The binder covers a largely helical surface of a Panacea domain-containing protein from Synergistales, where aromatic and aliphatic side chains lie beside loops bearing acidic residues. It is a 121-residue nanobody with three variable loops, CDR1 to CDR3. All structures and outcomes here come from computation, and none from experiment.

Target sequence: MASVLDVAKYILEKCGPLSAMKLQKLVYYSQAWSLVWDDEPLFDEEIEAWANGPVVRQLYEVHKGKFKVDSDMIDGRSDVLTKDQRETIDAVCEFYSKKNAKSSAT

Starting nanobody: QVQLQESGGGLVQAGGSLRLSCAASGRTDSILISGWFRQAPGTEREFVAAIMWSDEMTYYADSVKGRFTISIDKAKNTVYLQMNSLKPEDTAVYYCAALTEDGSARFTKYWGQGTQVTVSS

Predicted starting complex, target first:
Amino acid sequence: MASVLDVAKYILEKCGPLSAMKLQKLVYYSQAWSLVWDDEPLFDEEIEAWANGPVVRQLYEVHKGKFKVDSDMIDGRSDVLTKDQRETIDAVCEFYSKKNAKSSAT
Amino acid sequence: QVQLQESGGGLVQAGGSLRLSCAASGRTDSILISGWFRQAPGTEREFVAAIMWSDEMTYYADSVKGRFTISIDKAKNTVYLQMNSLKPEDTAVYYCAALTEDGSARFTKYWGQGTQVTVSS
């Protein structure tokens, strides 16, 4: 089972540096889509409902107090992700990076 | 808390078209993603297509890209699968699914009972 840090590292390698809010949102959507596509979670860490949206605490501890997050800040291993897991994350990142200016709404 | 009812299945000739519908009832405001899956006898259930309710982001299995289109009518809480250029290998029971998320970041997946699609050669 991958960790949320493994997933976040892959997202940042794929998408480049992101705001902390955008990173947490992409992690949330990646988990949601994995549950749809593969009937399995990507990671077992809990997603918590915070005032500004869903947050995985273990990832928050890495980026708290920082405006932008890049892959070098994440102590995770993107190479532990399976091909299917990477495909799921790729689709989420591609869609939300190409989105017609709607990524901030979700 | 969410109930899903598929319709629109049936028998069709290869090359033909069908449109499946999935009507959602109950706490439909909690639905995050709806999708279609299919299962042929002796196989595992496989993903076909999915759509996100908030922004209508779509994703398709490679085997159906360019032939199937998923869409949503939010006013009717109904998700559609337009299936064109049907092939005998598309024969399966098609299931509608919905992934819900409550305000506490907990996901739940609901399934319909399935509708049979049979494509004759």

Residues are numbered sequentially along each chain, not by an antibody scheme. Every edit is made in the binder, and each candidate is compared with the working design, the best one so far.

## Candidate 1

Q: What does I33N+I51Y+L99Y+G103Y, spanning all three loops, do to the starting design?

A: It is predicted to weaken binding greatly. Binder Ile33 originally rests on target Ala32, Trp33 and Val36, and binder Leu99 on the same helix, while positions 51 and 103 hardly reach the target. The candidate cannot be placed reliably, and no single edit can be blamed.

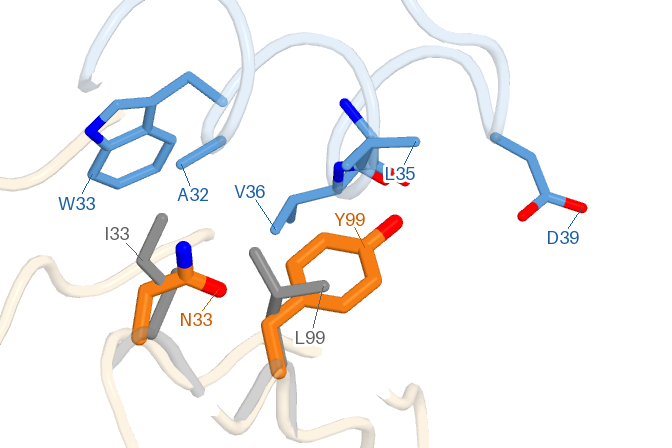
L99Y and I33N overlaid on the earlier pose near target Ala32, Trp33, Leu35 and Val36, with old side chains gray, new ones orange and target residues blue. The close-ups each come from a single predicted structure, whose polar contacts are dashed; the description keeps to bonds found in a majority of the models.

## Candidate 2

Q: How does L99Y in CDR3 fare alone?

A: It underperforms in silico. Tyrosine keeps leucine's contacts with target Leu35 and Val36 but loses Ala32. The binder shifts, and its Lys109 loses a hydrogen bond to the target backbone, suggesting that the ring is too bulky here.

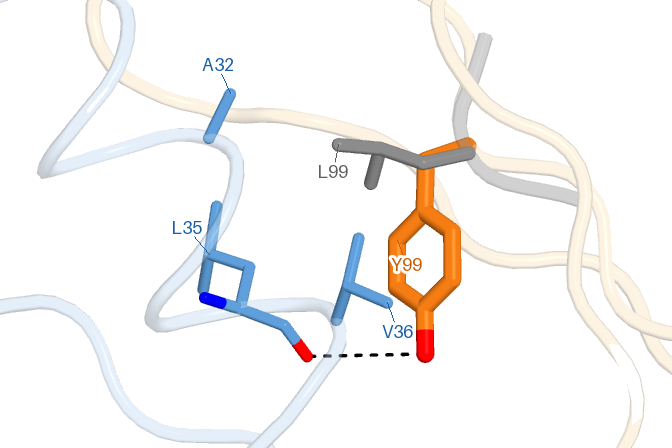
L99Y beside target Ala32, Leu35 and Val36.

## Candidate 3

Q: What follows from A50L+E56G+Y59I+T108Y, mostly in CDR2?

A: The set is predicted to be beneficial and is carried forward. Binder Ala50 touched only target Trp33, whereas leucine also reaches Val36 and Trp37, plausibly filling a hydrophobic gap. Binder Ile59 retains both tryptophans but gives up target Ala91, and positions 56 and 108 make no lasting contact. This comparison cannot apportion the credit.

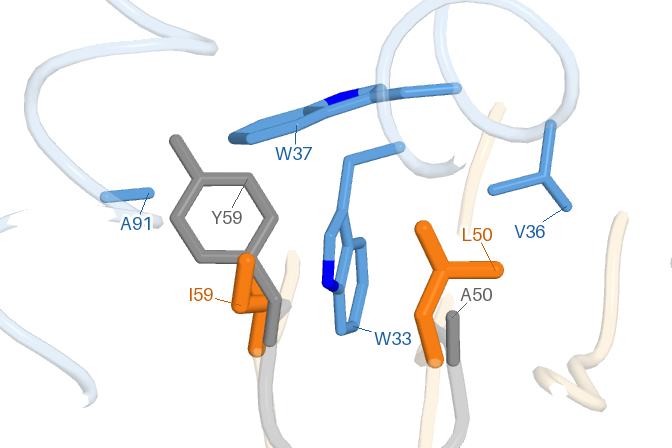
Y59I and A50L with target Trp33, Val36, Trp37 and Ala91.

## Candidate 4

Q: What happens when D55G removes a charge from CDR2?

A: Binding is predicted to strengthen, and the edit stays. The aspartate lay against target Phe95 and formed a salt bridge with target Lys99; glycine only grazes them. The contacts do not explain the gain, though glycine may let the loop relax.

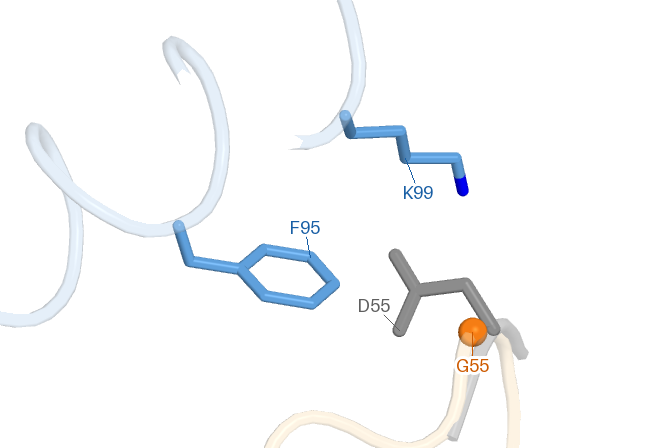
D55G near target Phe95 and Lys99.

## Candidate 5

Q: How does A105L, a larger side chain in CDR3, compare?

A: It underperforms badly in silico. Alanine touches target Ile47 and Glu48, and leucine adds Ala49 and Pro54. Those extra contacts may reflect crowding against the target loop rather than a closer fit.

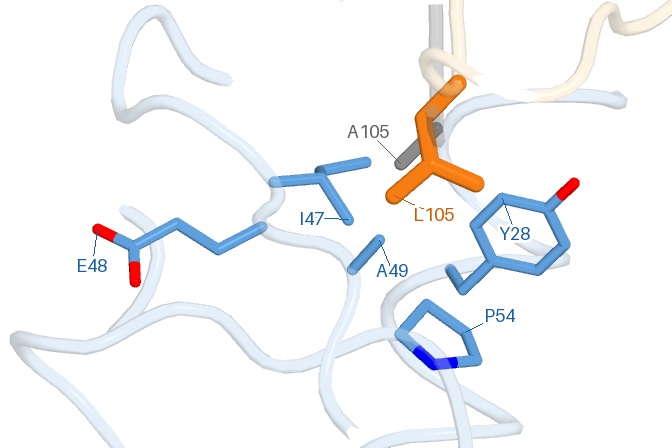
A105L among target Tyr28, Ile47, Glu48, Ala49 and Pro54.

## Candidate 6

Q: What does E101M in CDR3 change?

A: The edit is predicted to be deleterious. Methionine still lies against target Tyr28 but lacks glutamate's hydrogen bond to it, so this tyrosine probably favors a polar partner.

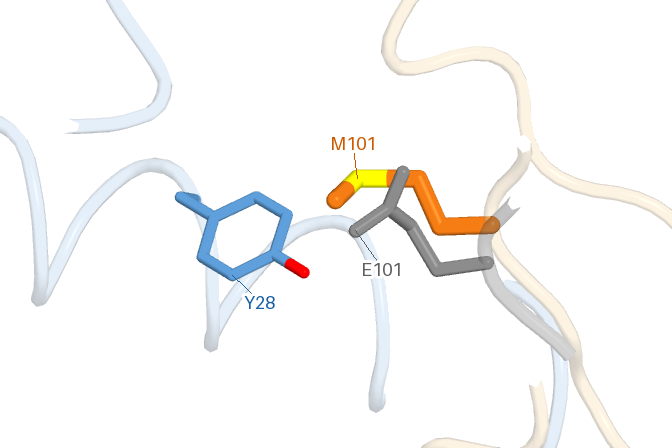
E101M next to target Tyr28.

## Candidate 7

Q: What if F107Q replaces a CDR3 ring with an amide?

A: Predicted binding weakens sharply. Binder Phe107 nestles among target Tyr28, Gln31, Ala32, Leu35 and Ile47. With glutamine, no dependable binding arrangement emerges, presumably because an amide suits this largely nonpolar site poorly.

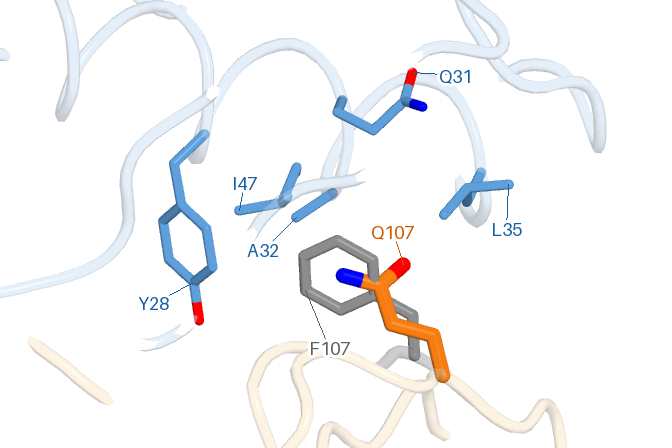
F107Q overlaid on the earlier pose, with target Tyr28, Gln31, Ala32, Leu35 and Ile47.

## Candidate 8

Q: How does CDR3 respond to G103S?

A: This candidate greatly underperforms in silico. Glycine and serine both merely brush target Ala49, so contacts offer little explanation. The loop may need a backbone shape that glycine adopts most easily.

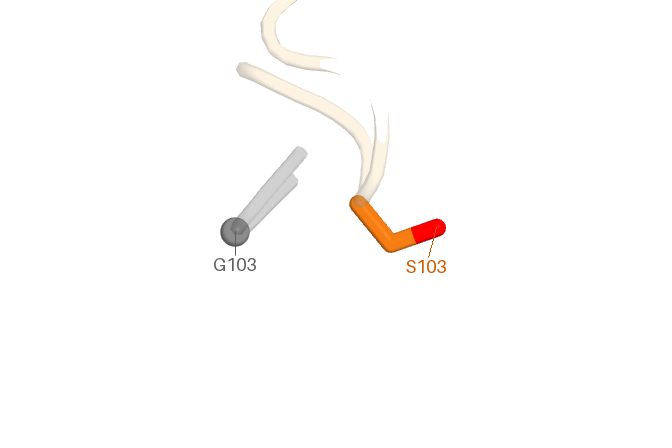
G103S, with no target residue near enough to draw.

## Candidate 9

Q: What comes of placing two leucines in CDR3 with F107L+K109L?

A: The pair is predicted to be strongly deleterious. Binder Leu107 keeps most of the ring's neighbors but loses target Ile47. Binder Leu109 touches target Val36 and Asp39, without lysine's salt bridge to Asp39 or hydrogen bond to the Leu35 backbone. Either edit could be responsible.

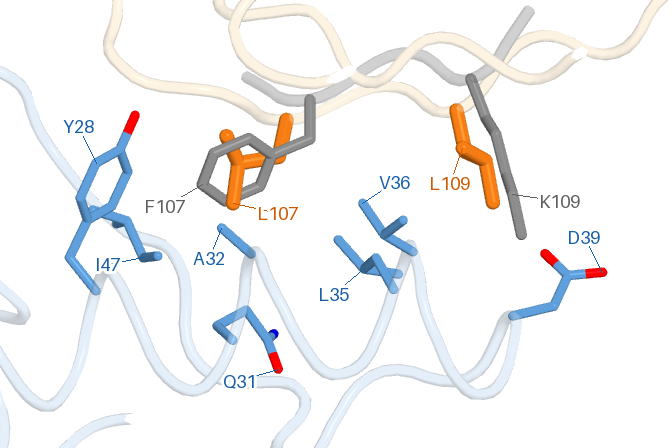
F107L and K109L with target Tyr28, Leu35, Val36, Asp39 and Ile47.

## Candidate 10

Q: What is the effect of shortening a CDR2 side chain with M52S?

A: The candidate outperforms the working design in silico and replaces it. Methionine leaned on target Tyr29 and Trp33, while serine scarcely meets Trp33 and Tyr96. Reduced contact does not itself explain the benefit; perhaps methionine was awkward to accommodate.

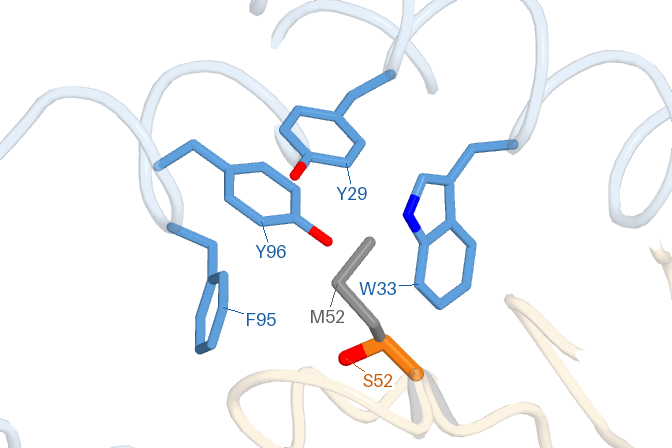
M52S near target Tyr29, Trp33, Phe95 and Tyr96.

## Candidate 11

Q: With binder Ser52 in place, how does A105L fare?

A: It is again predicted to weaken binding greatly. Alanine here touches target Ile47, and leucine extends to Glu48, Ala49 and Pro54. The repeat supports the inference that space is limited.

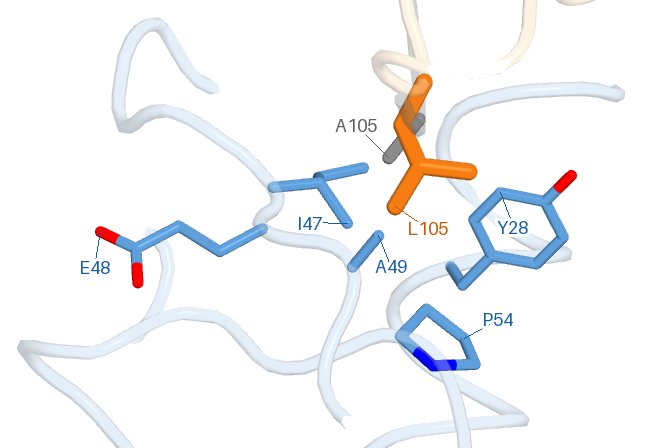
A105L beside target Tyr28, Ile47, Glu48, Ala49 and Pro54.

## Candidate 12

Q: What happens when L50A restores the original CDR2 alanine?

A: The reversal underperforms in silico. Position 50 keeps target Trp33 but loses Val36 and Trp37. This isolates one edit from candidate 3 and indicates that leucine contributes, probably by covering that hydrophobic patch.

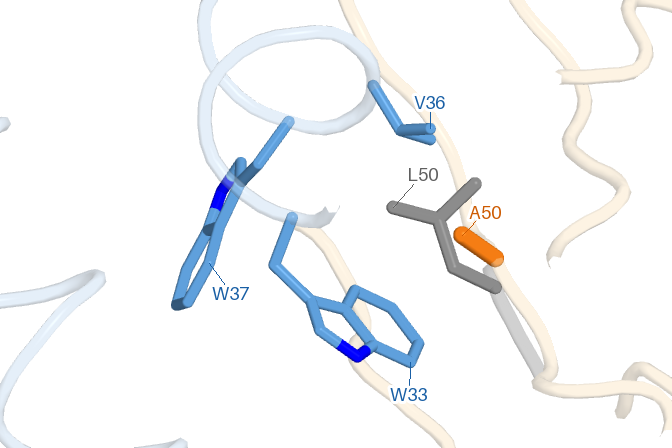
L50A facing target Trp33, Val36 and Trp37.

## Candidate 13

Q: What does stiffening CDR3 with G103P do?

A: It is predicted to be deleterious. Proline, like glycine, only skims target Ala49. Since serine also loses ground, loop geometry seems a likelier cause than direct contact.

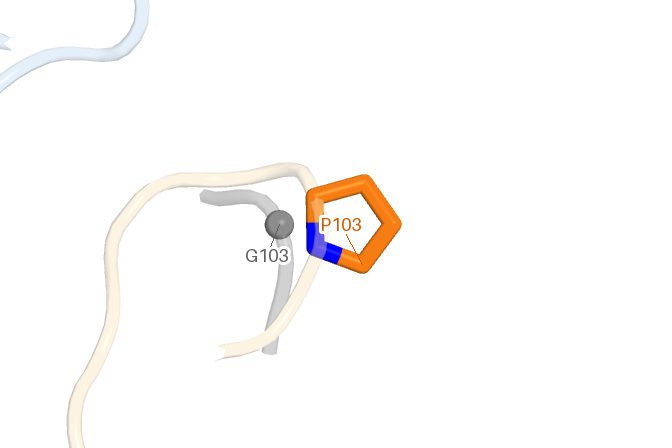
G103P, with no target residue within drawing range.

## Candidate 14

Q: How does L50N+S52R+M57P+G103Q, across CDR2 and CDR3, compare?

A: It underperforms severely in silico, leaving the binder's placement uncertain. The edits remove binder Leu50 from its hydrophobic patch and binder Met57 from target Trp33, Ala91, Val92, Phe95 and Tyr96. They also enlarge two residues that hardly met the target, so several causes are plausible.

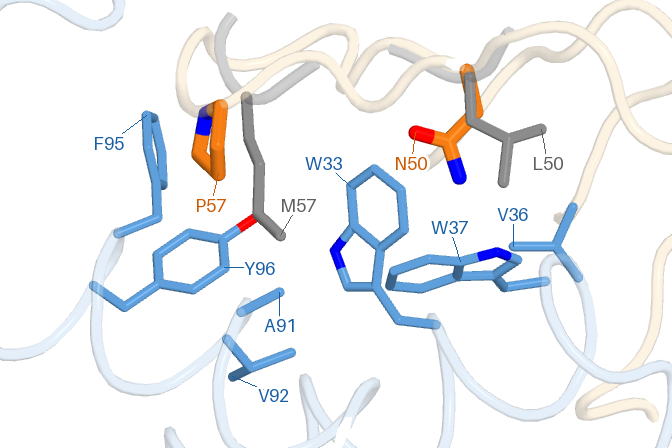
M57P and L50N overlaid on the earlier pose, with target Trp33, Val36, Trp37, Phe95 and Tyr96.

## Candidate 15

Q: What about F107I, which trades one hydrophobic CDR3 residue for another?

A: A large loss of binding is predicted. Phenylalanine sat against target Tyr28, Gln31, Ala32 and Leu35, and isoleucine yields no trustworthy pose. Taken with the glutamine result, this suggests that the ring's size and flat shape matter beyond hydrophobicity.

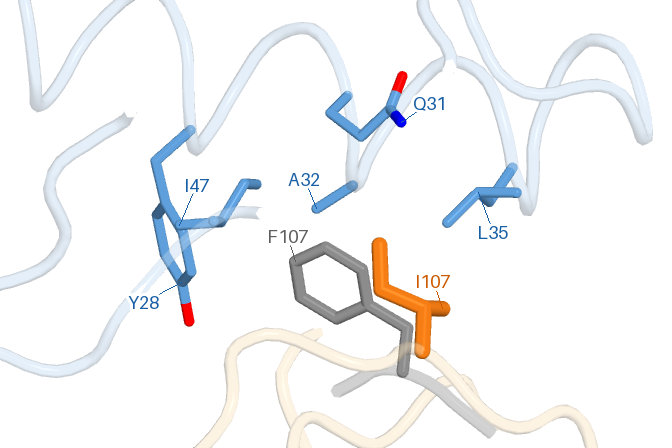
F107I overlaid on the earlier pose, with target Tyr28, Gln31, Ala32, Leu35 and Ile47.

## Candidate 16

Q: What follows when I33R adds a charge to CDR1?

A: The edit is predicted to be highly deleterious. Isoleucine covered target Ala32, Trp33 and Val36, and the arginine variant cannot be positioned with confidence. Burying a long, charged side chain on that nonpolar surface is likely to be costly.

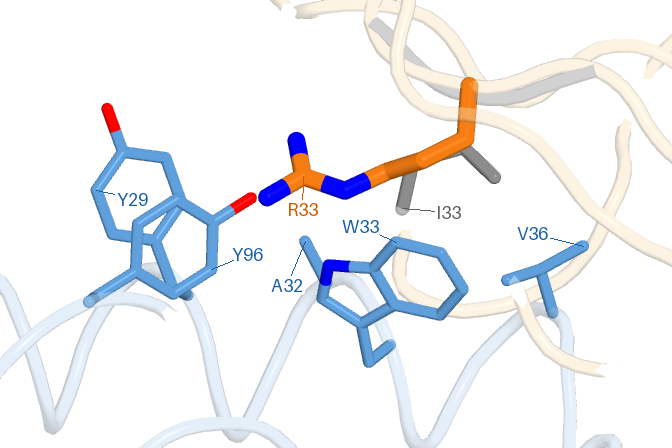
I33R overlaid on the earlier pose, with target Tyr29, Ala32, Trp33, Val36 and Tyr96.

## Candidate 17

Q: How does L50A+G55D, restoring two starting CDR2 residues, perform?

A: It underperforms in silico. Binder Asp55 contacts target Phe95 and hydrogen-bonds to Tyr96, while binder Ala50 again loses target Val36 and Trp37. The outcome agrees with the separate comparisons at both positions.

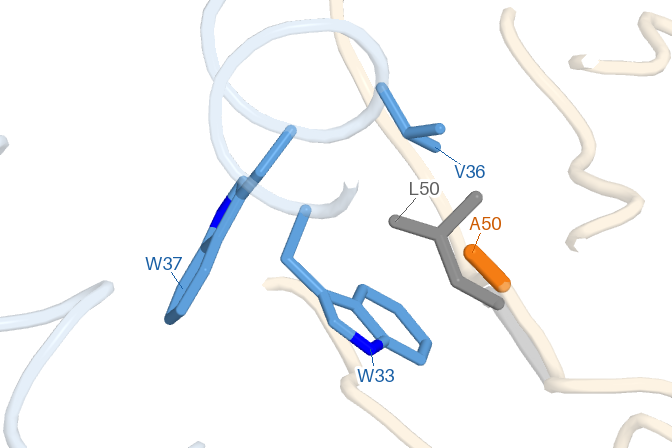
L50A beside target Trp33, Val36 and Trp37.

## Candidate 18

Q: What does M57I+R106Q, in CDR2 and CDR3, bring?

A: The pair is predicted to strengthen binding and joins the working design. Binder Ile57 keeps target Trp33, Phe95 and Tyr96 while releasing Ala91 and Val92. Binder Gln106 hydrogen-bonds to the backbone of target Ile47, where arginine had no stable contact. The new bond, the less flexible isoleucine or both may help.

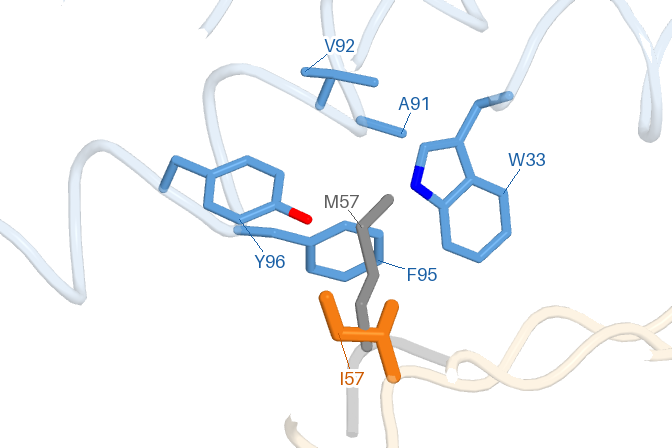
M57I among target Trp33, Ala91, Val92, Phe95 and Tyr96.

## Candidate 19

Q: What results from I33F+L50R+T58Y+L99Y, across all three loops?

A: Predicted binding is much weaker, with no reliable pose. Binder Ile33, Leu50 and Leu99 all met the target helix running through Ala32 to Trp37, while binder Thr58 had no persistent contact. Added bulk and charge probably disrupt that fit, though only L99Y has been examined alone.

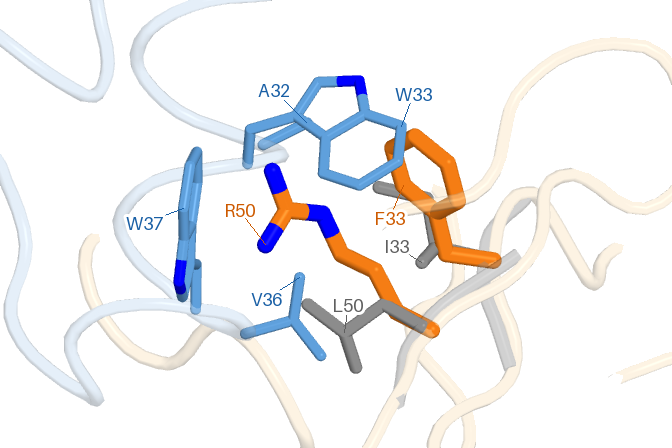
I33F and L50R overlaid on the earlier pose, with target Ala32, Trp33, Val36 and Trp37.

## The resulting design

Candidate 18 is the best overall. It carries A50L+M52S+D55G+E56G+M57I+Y59I+R106Q+T108Y, far outperforms the starting design in silico and has a confidently predicted interface.

Final sequence: QVQLQESGGGLVQAGGSLRLSCAASGRTDSILISGWFRQAPGTEREFVALISWSGGITIYADSVKGRFTISIDKAKNTVYLQMNSLKPEDTAVYYCAALTEDGSAQFYKYWGQGTQVTVSS

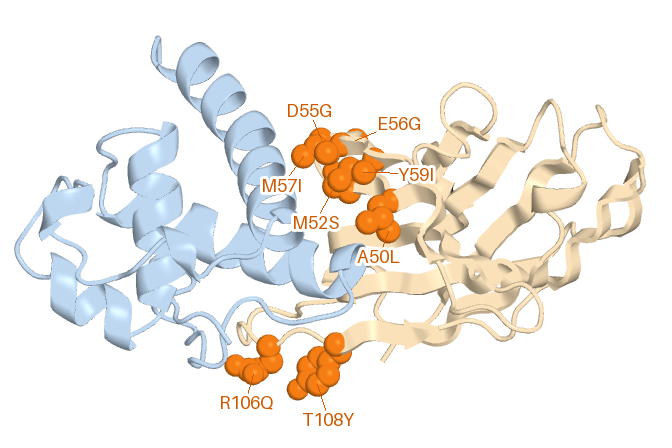
The final complex, with the target pale blue, the binder pale orange and side chains that differ from the start as orange spheres.

## What this target wants

The predictions favor aliphatic side chains over the helical face around target Trp33, Val36 and Trp37 and neighboring Phe95 and Tyr96. Binder Ile33, Leu50, Ile57 and Ile59 provide them, with single edits supporting the first two, while framework Phe37 and Phe47 add contacts. In CDR3, they favor phenylalanine at 107, between target Tyr28 and Leu35, and leucine over tyrosine at 99.

Polar partners complete the modelled interface: binder Glu101 with target Tyr28, binder Gln106 with the target Ile47 backbone, and binder Lys109 with target Asp39 and the Leu35 backbone. Of these, only Glu101 is tested alone.

Elsewhere the predictions favor small binder residues: Ser52, Gly55, Gly103 and Ala105. They argue against charge on the hydrophobic patch, removing the ring at 107 and enlarging positions 103 or 105, even when a larger side chain touches more of the target.